Side-chain recognition between a minibinder and HypA

A phenylalanine in a loop of HypA, a bacterial nickel metallochaperone for hydrogenase maturation, offers an aromatic ring to a site otherwise made largely of aliphatic and charged side chains. A 79-residue minibinder is modelled with two helices against this surface.

Target sequence: MHERGLIAGVIAEVVERAGGGRVGRVVVTVGPEVDPLVVKTAWLSEVTGTTAETAELVVQETLDTMRCFTCGIEYEGGKLDPCPDCGRDGLVIRAAPEVALKSWDPA

Starting binder sequence: DRAEERRYEEYFERILEALARFFEELRRGRGGFSREMLERYLEDFERVLEEFLERYPDSARARELMRRFLRLFRRFRAA

Folding the sequences together gives this model.
Amino acid sequence: MHERGLIAGVIAEVVERAGGGRVGRVVVTVGPEVDPLVVKTAWLSEVTGTTAETAELVVQETLDTMRCFTCGIEYEGGKLDPCPDCGRDGLVIRAAPEVALKSWDPA
Amino acid sequence: DRAEERRYEEYFERILEALARFFEELRRGRGGFSREMLERYLEDFERVLEEFLERYPDSARARELMRRFLRLFRRFRAA
């Protein structure tokens, strides 16, 4: 469970930063290849028994930064998205993390 | 799913072929790009393919692409 491991790491970081306090809200970002529903499901499984168990989870989608091999423009999207100007392949030059902690708030 | 996995594998193959062409053009002095830019592309490709292999660890095609890529990157570093 790749996503489960990533979200478990986010939970551990938030719990550590909360220093024993209860966590009220967590915002995570997901990259363009990650299904937010899979992340939400993994969250429910991994958060049980932690100080974040009752926190509201907000999942925000993010995009990669791509560069077209042919025309050189930079654009935001996923790896399978063609260049919006010419329709040819681009290479990712800045990958969004698959799952990352963006912010959190105490209860 | 398997259809989405194959789409990514085909994408990686096309990108690897493009990187190989960029390297040959750079070696011949014909490219309109820098060695530094190509190095960044190679490093980014490696990281993204490693992430794909973590998601699809049983992909024989992705493992073969990684082997081909590492041979290309080794040639790039030696040049």

The phenylalanine is target F69. Binder helix 1 runs past it and the target loop residues K79, L80 and D89, while helix 2 meets the target strand from L91 to I93 and reaches the acidic E3 and E98. The structures and rankings here all come from prediction rather than measurement. Each trial is compared with the parent sequence, meaning the best design up to that point, and every replacement is in the binder.

1. R55A ranks worse than the parent sequence. In helix 2, R55 forms salt bridges with target E3 and E98. Alanine has neither the charge nor the reach to pair with them, and the variant cannot be placed reliably on the target. The lost charge pairing is the likely cause, and R55 stays.

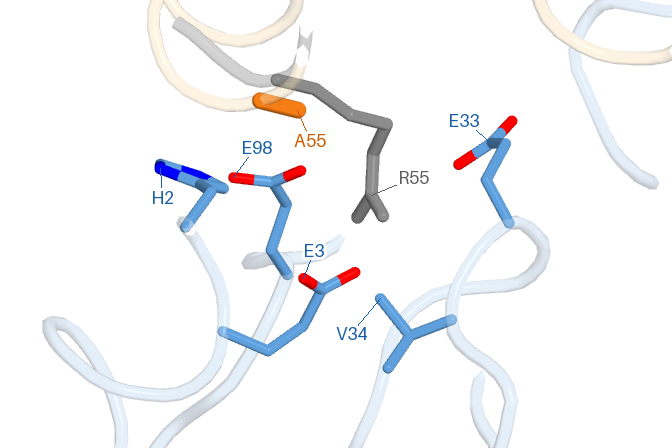
R55A is shown near target E3, E33 and E98, with the old side chain in gray, the new one in orange and target residues in blue. Each close-up shows one of several predicted models, with close polar atoms joined by dashes; some don't hold up in repeat predictions, and the text doesn't count them.

2. L19Q/R55Y also ranks worse. L19 in helix 1 only grazes target F69, whereas R55 holds the salt bridges, which a neutral tyrosine cannot reproduce. No dependable complex emerges. The result fits a need for positive charge at position 55, although glutamine at 19 may contribute.

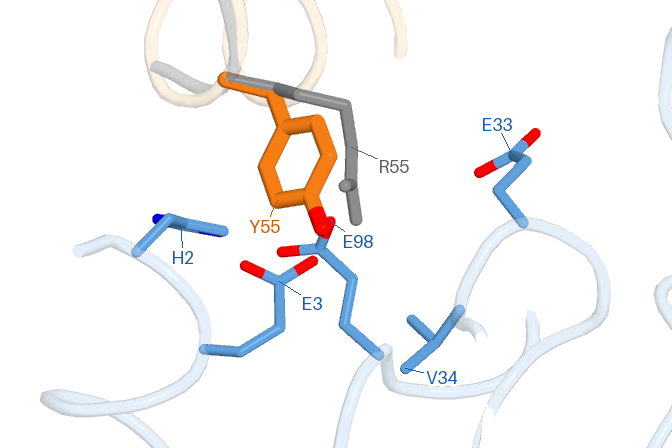
R55Y is overlaid on the earlier design's pose beside target E3, E33 and E98.

3. With Y11L/E54D, the design ranks worse. Y11 in helix 1 lies against target K79 and L80 and hydrogen bonds to the backbone of target G90, a bond that a leucine side chain cannot make. In helix 2, aspartate keeps the negative charge that E54 places near target E98. The variant's placement is uncertain, so the missing donor is only a plausible explanation.

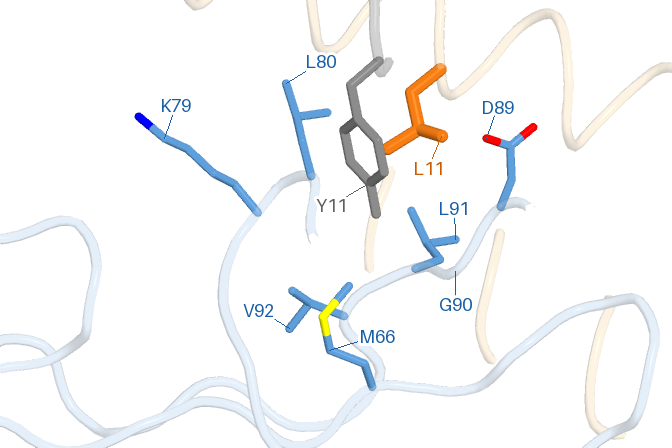
Y11L appears with target K79, L80 and G90.

4. Y11S/V48E gives a worse ranking. Serine retains a hydroxyl but is probably too short to reach target G90. V48 in helix 2 rests against target K79 and V92, and glutamate would bring a charge into that partly nonpolar contact. The prediction settles on no clear arrangement, and either replacement could be responsible.

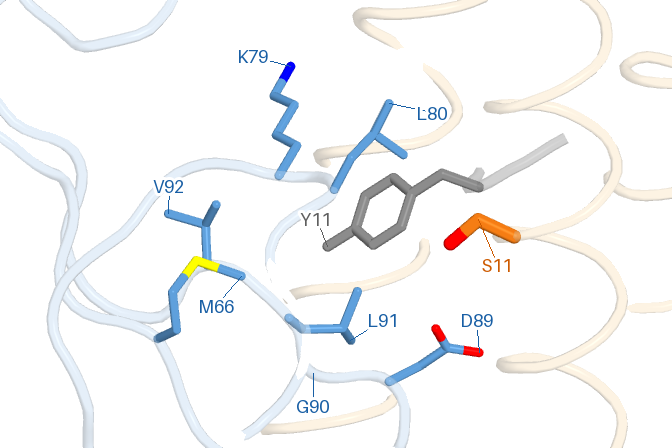
Y11S is drawn among target K79, L80, D89 and G90.

5. Y11K ranks about level with the parent sequence. Lysine hydrogen bonds to the backbones of target K79 and G90 and lies along target D89. Elsewhere, binder I15 gains contact with target L91 and binder R47 bonds to the backbone of target V92, while binder Y8, Y41 and V48 each lose some packing. A long side chain ending in a donor appears able to stand in for the ring, but the replacement is not carried forward.

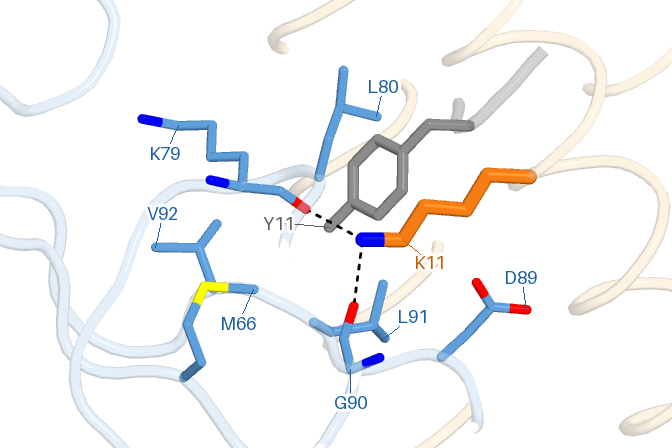
Y11K is shown beside target K79, D89 and G90.

6. The pair R14Q/A18P ranks worse. In helix 1, R14 forms a salt bridge with target D89, and A18 sits against target F69. Glutamine removes the charge, while proline lacks the backbone amide hydrogen that a regular helix needs. Either change could account for the absence of a trustworthy binding arrangement.

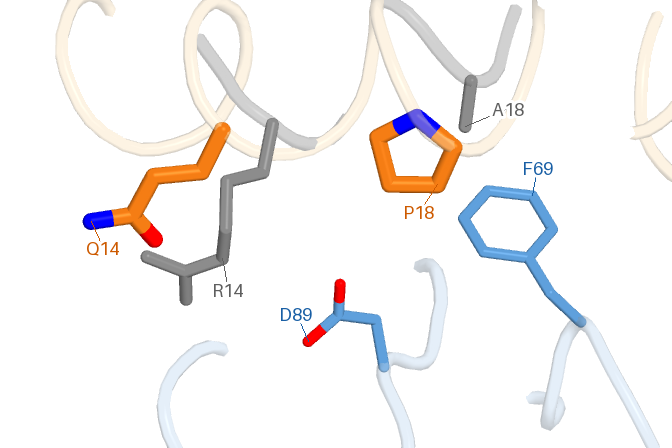
R14Q and A18P appear with target D89 and F69.

7. F22Y/Y41F ranks worse than the parent sequence. F22 in helix 1 touches target F69, and Y41 in helix 2 contacts target R67, F69 and L91, with a hydrogen bond to R67. The replacements add a hydroxyl to one ring and remove it from the other. Because the variant has no well-defined position on the target, the contacts cannot show which change matters.

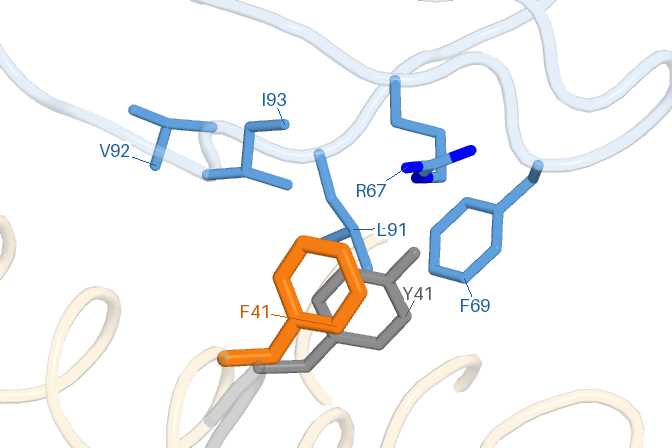
Y41F is drawn with target R67, F69 and L91.

8. I15V/F33H ranks better and becomes the parent sequence. In helix 1, the smaller valine preserves isoleucine's contact with target F69. In a binder loop, F33 has no consistent target contact, whereas histidine just brushes F69. These small differences do not clearly explain the gain, and neither replacement can be credited alone.

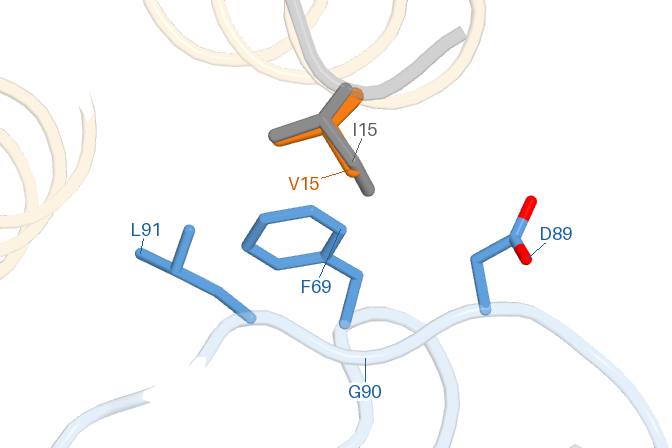
I15V is shown near target F69, D89 and L91.

9. V48T earns a better ranking and is carried forward. Valine in helix 2 contacts target K79 and V92, and threonine here keeps only K79. Binder F12 also comes against K79, while binder Y11 loses contact with target L80. Threonine has nearly the shape of valine, and its hydroxyl may suit the surroundings of a lysine, although no new hydrogen bond is seen.

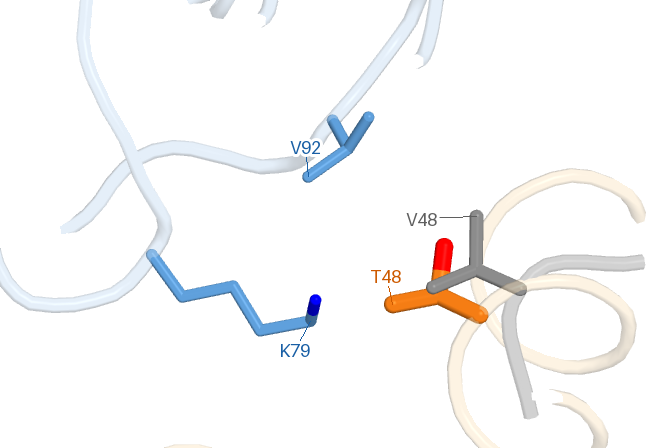
V48T appears beside target K79 and V92.

10. Y11M/E54R ranks far worse. Methionine cannot reproduce the hydrogen bond from binder Y11 to the backbone of target G90. Arginine at 54 might be expected to relieve repulsion with target E98, yet no credible complex results. Loss of the donor would agree with the earlier leucine, serine and lysine variants, but the charge reversal may also do harm.

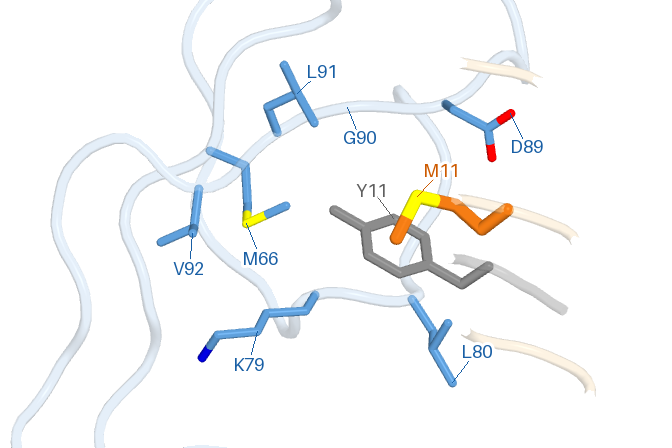
Y11M is drawn among target K79, D89 and G90.

11. Under R7E/Y41W, the ranking is worse. Position 7 in helix 1 stays against target L80 despite its reversed charge. Tryptophan at 41 keeps tyrosine's contacts with target F69 and L91 but loses R67. The larger ring may fit this surface less well, though its effect is not separated from that of the glutamate.

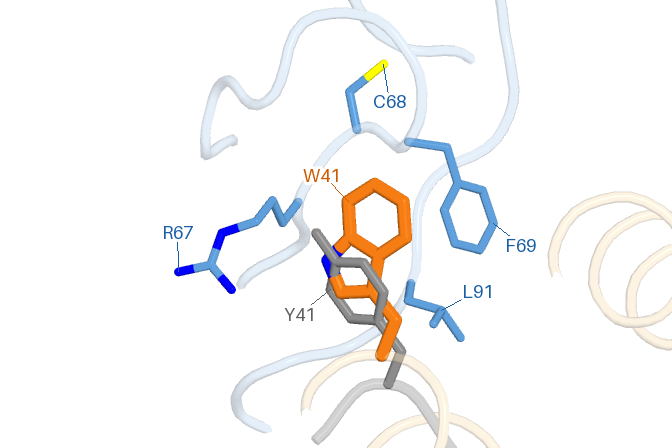
Y41W is shown with target R67, F69 and L91.

12. F22W/R47W leaves the ranking essentially unchanged and is not retained. Tryptophan at 22 still meets target F69. In helix 2, position 47 trades a hydrogen bond to the backbone of target V92 for packing against target V92 and A95. Binder F45 loses contact with target L91, and binder E51 comes near the like charge of target E98, so gains and losses may cancel.

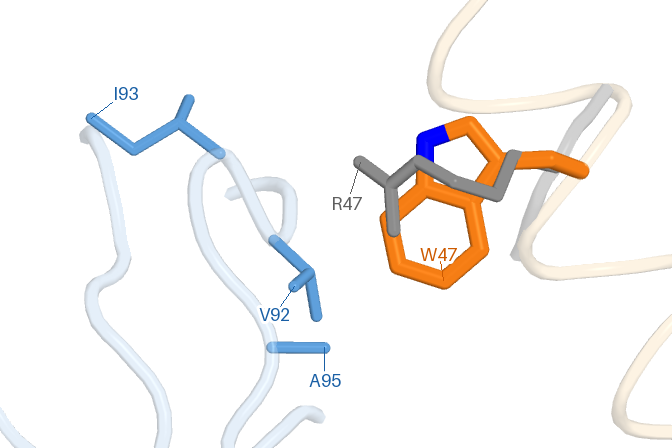
R47W appears alongside target V92, I93 and A95.

13. E4L/F22Q ranks better, and both replacements enter the parent sequence. Near the start of helix 1, E4 makes glancing contact with target E33, whereas leucine lightly touches target L80. Glutamine at 22 maintains contact with target F69 without a ring. Binder R55 gains a hydrogen bond to the backbone of target E33, and binder D44 loses contact with target L91. Removing a negative charge near E33 may help, but the trial does not isolate that effect.

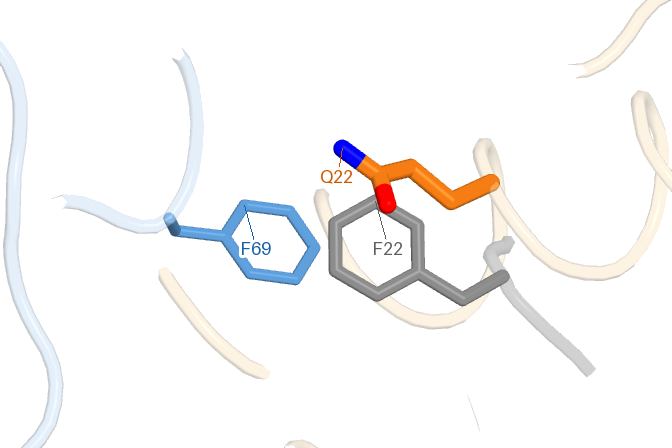
F22Q is drawn next to target F69.

14. With Y8L, the design ranks better, and the replacement is kept. Leucine in helix 1 contacts target E33, K79 and L80, just as tyrosine does, and binder L4 now settles against E33. The smaller aliphatic side chain may let this end of the helix seat more closely against the target loops.

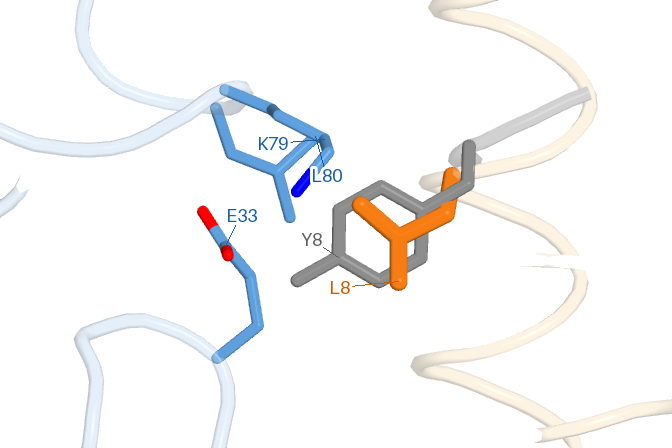
Y8L is shown with target E33, K79 and L80.

15. R14Y ranks far worse than the parent sequence. Tyrosine cannot form arginine's salt bridge with target D89, and the prediction no longer finds a convincing placement for the binder. As the sole replacement, it shows that position 14 is sensitive. Together with the earlier variant containing R14Q, it suggests that positive charge is what matters.

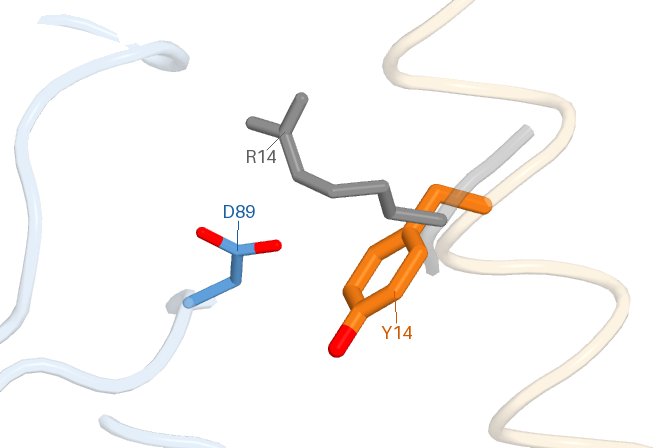
R14Y appears beside target D89.

16. F12Y ranks worse, so phenylalanine remains. Either ring in helix 1 lies against target K79, but with tyrosine, binder L4 loses contact with target E33 and binder T48 with K79. The added hydroxyl may shift the local packing enough to loosen these contacts.

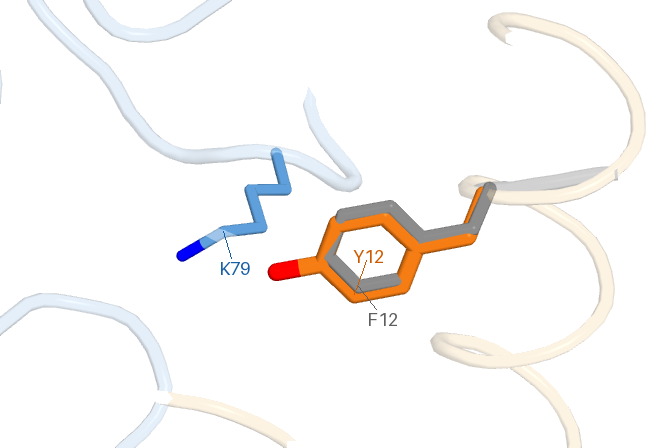
F12Y is drawn with target K79.

The best design overall carries E4L/Y8L/I15V/F22Q/F33H/V48T. It ranks far better than the starting binder, and its interface is predicted with confidence.

Final binder sequence: DRALERRLEEYFERVLEALARQFEELRRGRGGHSREMLERYLEDFERTLEEFLERYPDSARARELMRRFLRLFRRFRAA

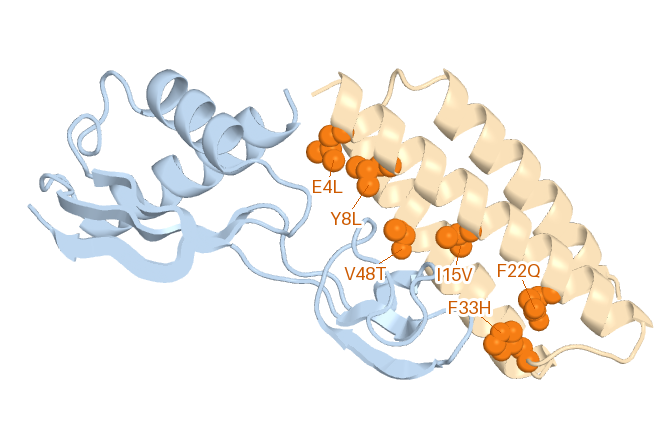
The whole final complex is shown with the target in pale blue, the binder in pale orange and the side chains that differ from the start as orange spheres.

The predictions favor a binder that answers the acidic residues of HypA with positive charge: R14 for target D89, and R55 for target E3 and E98. At binder position 11, they favor a long side chain that can donate a hydrogen bond to the backbone of target G90, with tyrosine and lysine ranking about equally.

Around target E33, K79 and L80, the preferred packing comes from leucine at binder position 8, phenylalanine at 12 and threonine at 48, each supported by a single replacement, with L4 alongside. In the final model, binder A18, L19, Q22 and Y41 surround target F69, binder H33 hydrogen bonds to its backbone, and binder V15, Y41 and F45 cover target L91. Preferences in this patch are less certain because its replacements come in pairs, but position 22 need not be aromatic.

The changes to avoid, as the predictions stand, are removing the charge at 14 or 55 and adding a hydroxyl to the ring at 12. Paired replacements also argue, more tentatively, against a short or nonpolar side chain at 11 and a proline within helix 1, and they show no advantage in enlarging interface residues to tryptophan.